The target was tRNA 2-thiouridine synthesizing protein A.

Target sequence: MADETLDASGLNCPLPILKTKKALSKMDTGKILDVISTDAGSVKDIEAFCNQTGNKLISTVEDGGKYVFTIEKI

Starting nanobody, numbered sequentially along the chain: QVQLVETGGGLVQPGGSLRLSCTASGFTFSDYNMNWVRQAPGKGLEWLSLIDDGSIIISYADSVKGRFTISRDNAKNTLYLQMNSLQPDDTAVYFCARDDKDSDGPPLEALDHWGQGTQVTVSS

In silico complex, binder last:
Amino acid sequence: MADETLDASGLNCPLPILKTKKALSKMDTGKILDVISTDAGSVKDIEAFCNQTGNKLISTVEDGGKYVFTIEKI
Amino acid sequence: QVQLVETGGGLVQPGGSLRLSCTASGFTFSDYNMNWVRQAPGKGLEWLSLIDDGSIIISYADSVKGRFTISRDNAKNTLYLQMNSLQPDDTAVYFCARDDKDSDGPPLEALDHWGQGTQVTVSS
């Protein structure tokens, strides 16, 4: 269960990643963020963002052109 | 007072390279995402690239991807655009622009301060 959910569906790069960064900046360490995107480029971009910032990408789930990323604020 | 000053424009032959610089003052440069935008003669504004405050999130318009590289030096309050493989279609005034911290909109709509621009002309 996510502590916060960010719906970035319908947005294109770089907006989903920028909004993810902003959402995580407001969250306490250990909290869980779900990010919803419809931009396929988000898959690689979210993974790279988490690797570079140290936030943990717990899972990526694709269903019918939607992507749900589950991220732990580290 | 927020100021952004672009330099480095000029005349270059097709296939050439230029590096643009943008010196920032009047605000904490390291807190803001920065952008490059251009306007070709008789055309509208075209967003080119974004770099976030930590140089982690970097994005390019398809028209310049692979040829242009955005970078920043927060210690020098300077934004850069390395432009390679320039073609006549790249002829434009190039603007440095600052993101509004609170904007959720598309890149062009998120820009709150602009420089005066520097002319880049690609011609044989």

All complexes and binding outcomes here were predicted by computation, and none was measured.

Trial 1. With D100A+G105L applied, predicted binding was enhanced. In the binder's CDR3, position 100 made no lasting target contact before or after, and L105 only grazed target L15, as the glycine had. Nearby, however, binder D104 gained packing against target K19, and binder P106 against target L15. The pair may have settled the loop into a better shape, and this variant became the incumbent.

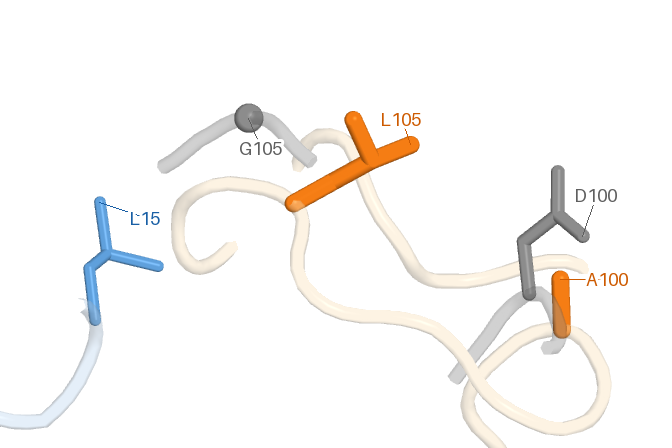
D100A+G105L with target L15, showing old side chains in gray, new ones in orange and the target residue in blue. Dashes in these pictures mark polar contacts in a single prediction; the discussion ignores those that don't recur across predictions.

Trial 2. The D53Y variant, modelled with the target, seemed a far weaker binder than the incumbent. D53 in CDR2 had formed a salt bridge with target K21, and with tyrosine there the binder could not be placed reliably. A bulky, neutral ring was probably a poor substitute for a carboxylate facing lysine.

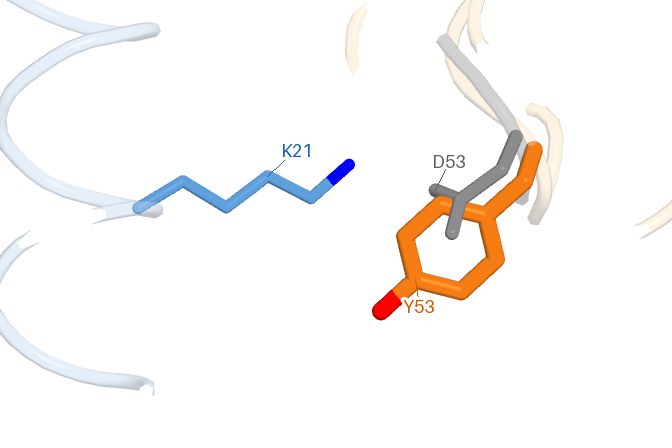
D53Y shown with target K21.

Trial 3. Following Y32H+D99T, the complex was predicted to be more stable. Neither position 32 in CDR1 nor position 99 in CDR3 engaged the target consistently, but binder P107 now rested against target P14. An indirect effect on loop shape was plausible, though it could not be assigned to either mutation. Both were carried forward.

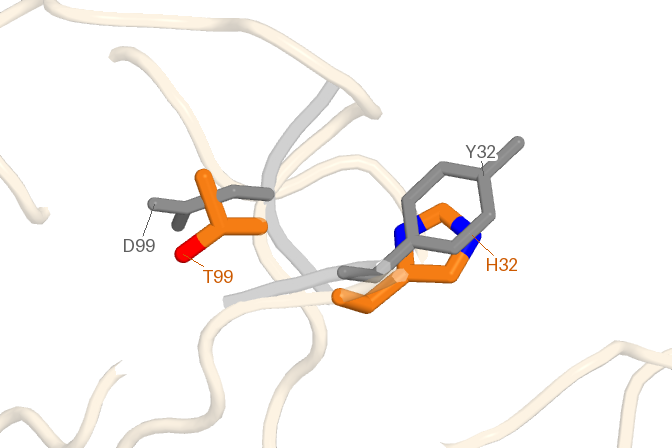
Y32H+D99T, with no target residue near enough to draw.

Trial 4. If I57L+D102S was made, the binder was expected to bind far worse. Binder I57 had lain against target I17, L18, K21 and F49, a largely hydrophobic patch, while binder D102 had shared a backbone hydrogen bond with target K22. The variant had no dependable pose. Leucine's different branching may have spoiled the fit, or serine may have unsettled CDR3.

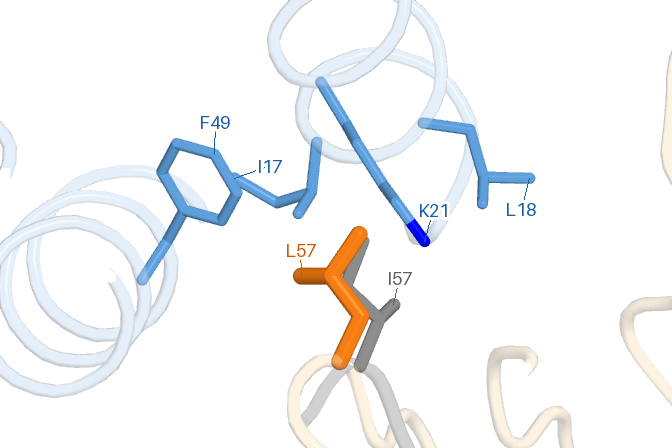
I57L with target I17, L18, K21 and F49.

Trial 5. With D52E+P107N applied, predicted binding was greatly reduced. The incumbent had a salt bridge from D52 to target K21 and packing from P107 to target P14, whereas the variant's placement was uncertain. Glutamate kept the charge but perhaps reached too far, and asparagine put a polar group where a nonpolar ring had been.

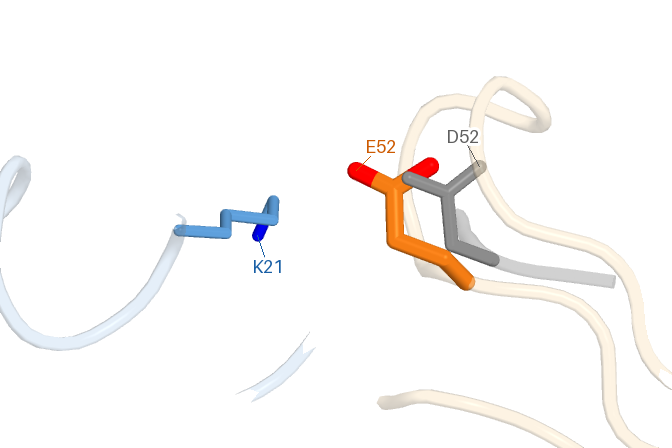
D52E shown with target K21.

Trial 6. The modelled D31E variant seemed about the same as the incumbent in binding. Neither acid at this CDR1 position kept contact with the target, so the extra methylene presumably mattered little. The mutation was not kept.

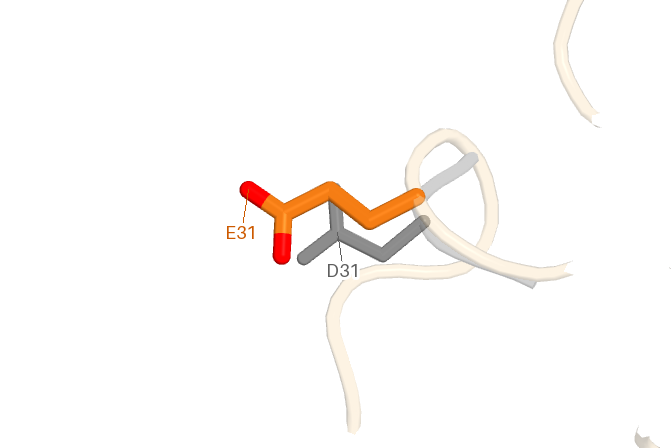
D31E, with no target residue within drawing range.

Trial 7. Following D52G+P107H, the computed complex was much less stable, and no reliable binding arrangement emerged. Glycine removed the carboxylate that had paired with target K21, and histidine replaced the compact proline beside target P14. The same positions had changed together in trial 5, so their separate contributions remained unknown.

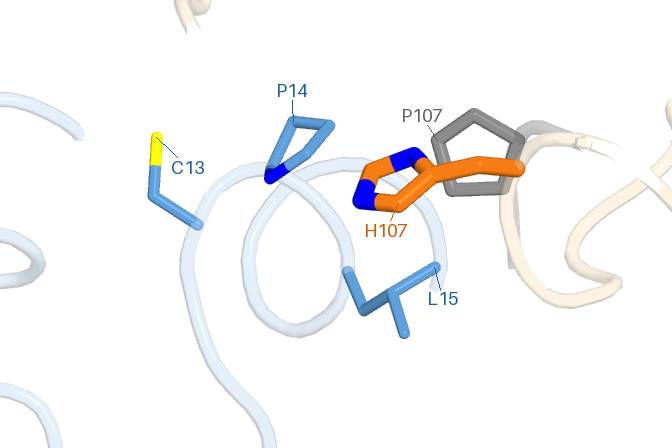
P107H with target C13, P14 and L15.

Trial 8. Making S59I+P106I was predicted to leave the nanobody binding far worse. Binder S59 had sat against target P14, and binder P106 against target L15, but the variant could not be positioned with confidence. Isoleucine may have crowded the serine's site, or losing proline may have loosened CDR3.

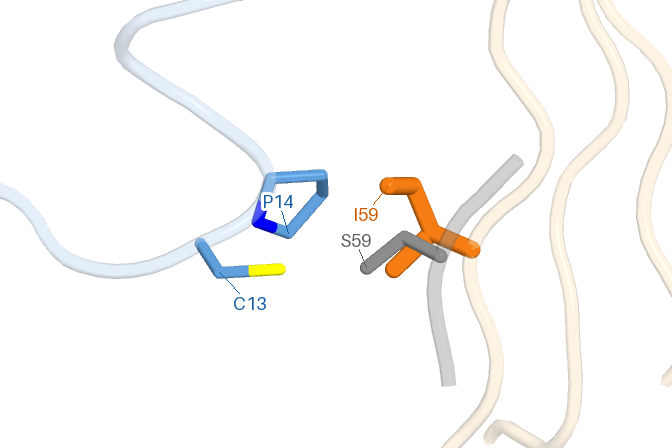
S59I with target C13 and P14.

Trial 9. With D53K+I56L applied, computed binding was sharply reduced. Lysine put a positive charge where binder D53 had paired with target K21, and leucine reshaped the side chain that had met target T53 and Q52. The new pose was too uncertain to interpret. Loss of the salt bridge would explain both this result and D53Y, although I56L could also have contributed.

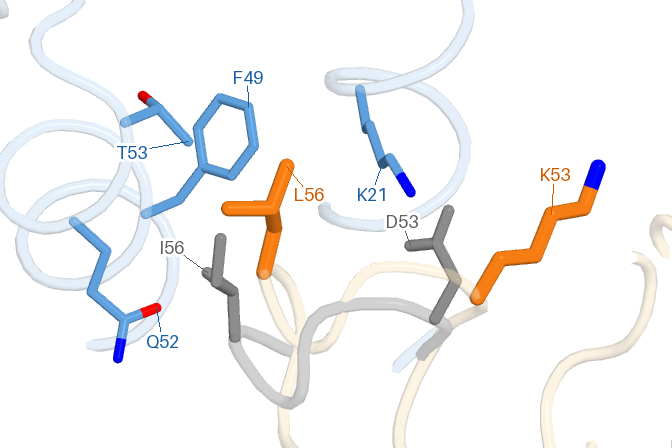
D53K+I56L with target K21, F49, Q52 and T53.

Trial 10. The L111I variant, modelled in complex, seemed a stronger binder. Neither side chain at this CDR3 position made persistent target contact, so direct contacts did not explain the gain. The β-branched isoleucine possibly steadied the base of the loop. L111I joined the incumbent.

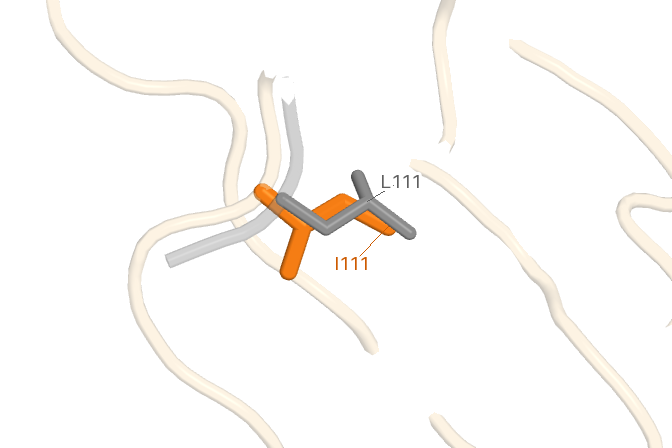
L111I, with no target residue close enough to show.

Trial 11. Following A100G, the complex was predicted to be less stable. Binder position 100 again had no sustained contact with the target. Glycine's greater backbone freedom may have made CDR3 harder to hold in its binding shape, and alanine was retained.

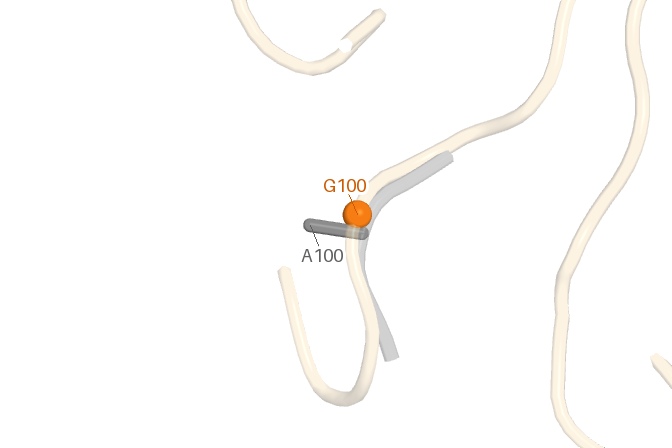
A100G, with no target residue near enough to draw.

Trial 12. If P106G+P107I was made, the binder was expected to bind much worse. Binder I107 kept the contact with target P14 and also reached target L15, but G106 only brushed L15, where proline had packed. Binder D104 also lost its packing against target K19 and K22. Removing the adjacent prolines probably relaxed the loop at a cost that the new hydrophobic contact could not repay.

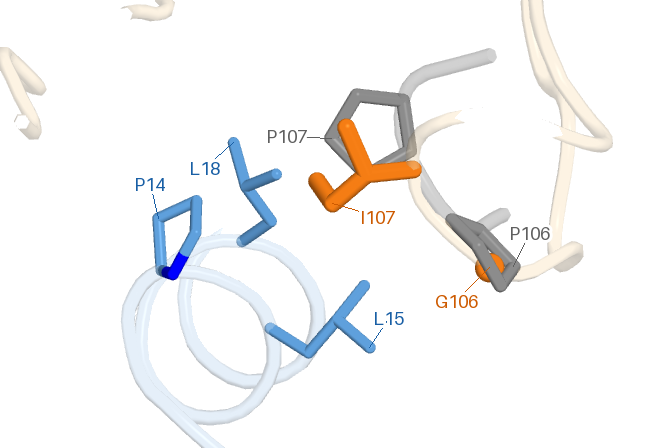
P106G+P107I with target P14, L15 and L18.

Trial 13. With D104Q+P106W applied, predicted binding fell steeply. Binder D104 had packed against target L18, K19 and K22 and formed salt bridges with those lysines, whereas neutral Q104 offered only a hydrogen bond to K19. Binder W106 spread over target P14, L15 and L18, while binder P107 lost its hold on P14. The broader aromatic surface apparently did not make up for the lost charge pairing or proline geometry.

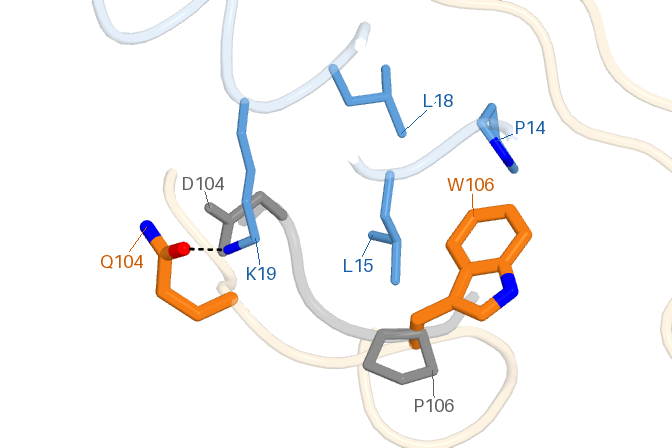
D104Q+P106W with target P14, L15, L18 and K19, the old binder overlaid on the new pose.

Trial 14. The P106G variant seemed a far weaker binder when modelled. Packing against target L15 dwindled to a glancing touch, and binder I56 lost a contact it made with target F49 in the incumbent. This isolated a mutation from trial 12 and showed that it sufficed for a large predicted loss. Proline likely supplied both a nonpolar surface and a stiff backbone that helped seat the binder.

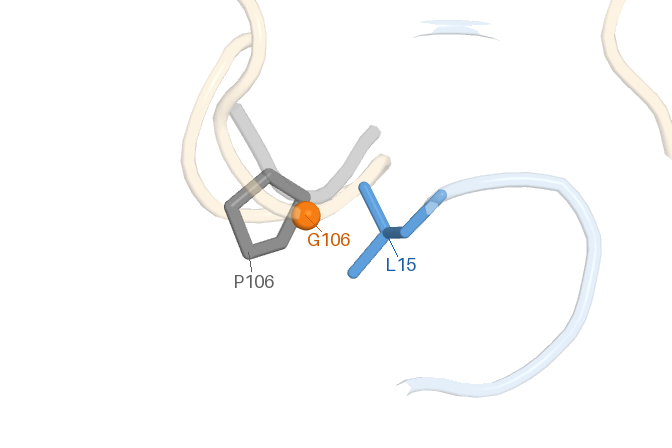
P106G shown with target L15.

Trial 15. Following L50I+P107S, the computed complex was far less stable. Binder L50 had leaned on target L18, and binder P107 on target P14, but the variant found no convincing orientation. Either altered branching at 50 or a small polar residue at 107 could have disturbed this nonpolar fit.

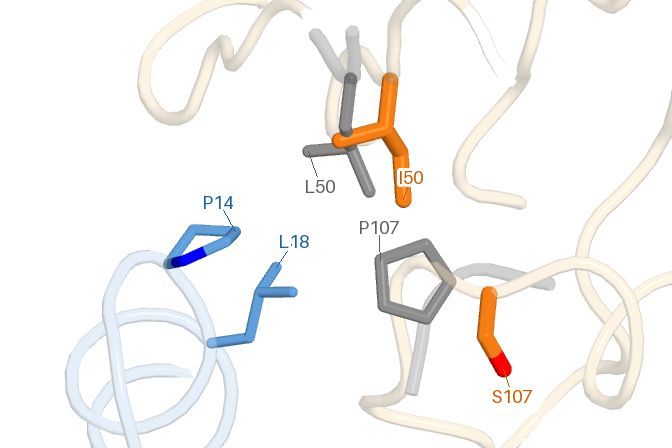
L50I+P107S with target P14 and L18.

Trial 16. If I56L+D104S was made, the binder was predicted to bind far worse. Binder I56 had contacted target F49, Q52 and T53, whereas L56 reached only Q52. Binder S104 packed against and hydrogen bonded to target K19, including through the backbone, but lost the salt bridges and the packing against target L18 and K22. As with D104Q, hydrogen bonding seemed a poor replacement for charge, though neither mutation was tested alone.

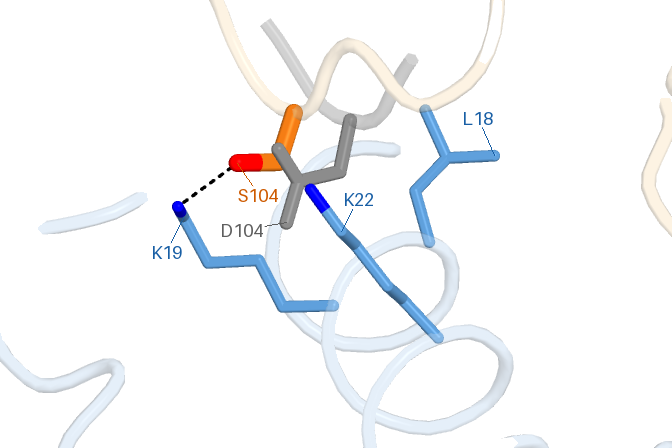
D104S with target L18, K19 and K22.

The best design was the incumbent from trial 10, carrying Y32H+D99T+D100A+G105L+L111I. It was predicted to bind far better than the starting nanobody, with moderate confidence in its interface.

Final sequence: QVQLVETGGGLVQPGGSLRLSCTASGFTFSDHNMNWVRQAPGKGLEWLSLIDDGSIIISYADSVKGRFTISRDNAKNTLYLQMNSLQPDDTAVYFCARTAKDSDLPPLEAIDHWGQGTQVTVSS

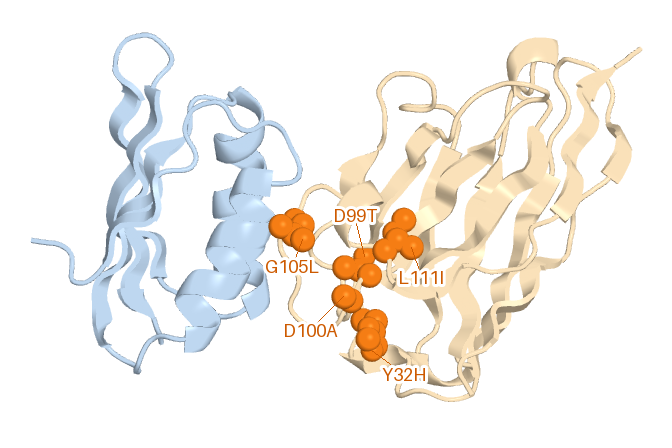
The final complex, with the target in pale blue, the binder in pale orange and side chains that differ from the start as orange spheres.

The predictions favored a binder that met this target's helical lysines with acids: D52 and D53 at target K21, and D104 at target K19 and K22, alongside a backbone hydrogen bond between binder D102 and target K22. They also favored closely fitted packing. From CDR2, L50 met target L18, I57 covered target I17, L18, K21 and F49, I56 met target F49, Q52 and T53, and the small S59 sat by target P14. From CDR3, the rigid P106 and P107 lay against target L15 and P14, respectively. Evidence was clearest for binder D53 and P106, since the other interface positions changed only in pairs.

The models argued against removing or reversing the interface's negative charges, replacing those prolines, swapping leucine and isoleucine at packed sites, or adding glycine to CDR3. Predicted gains came from positions with little or no target contact, probably because they helped the loops present the side chains already there.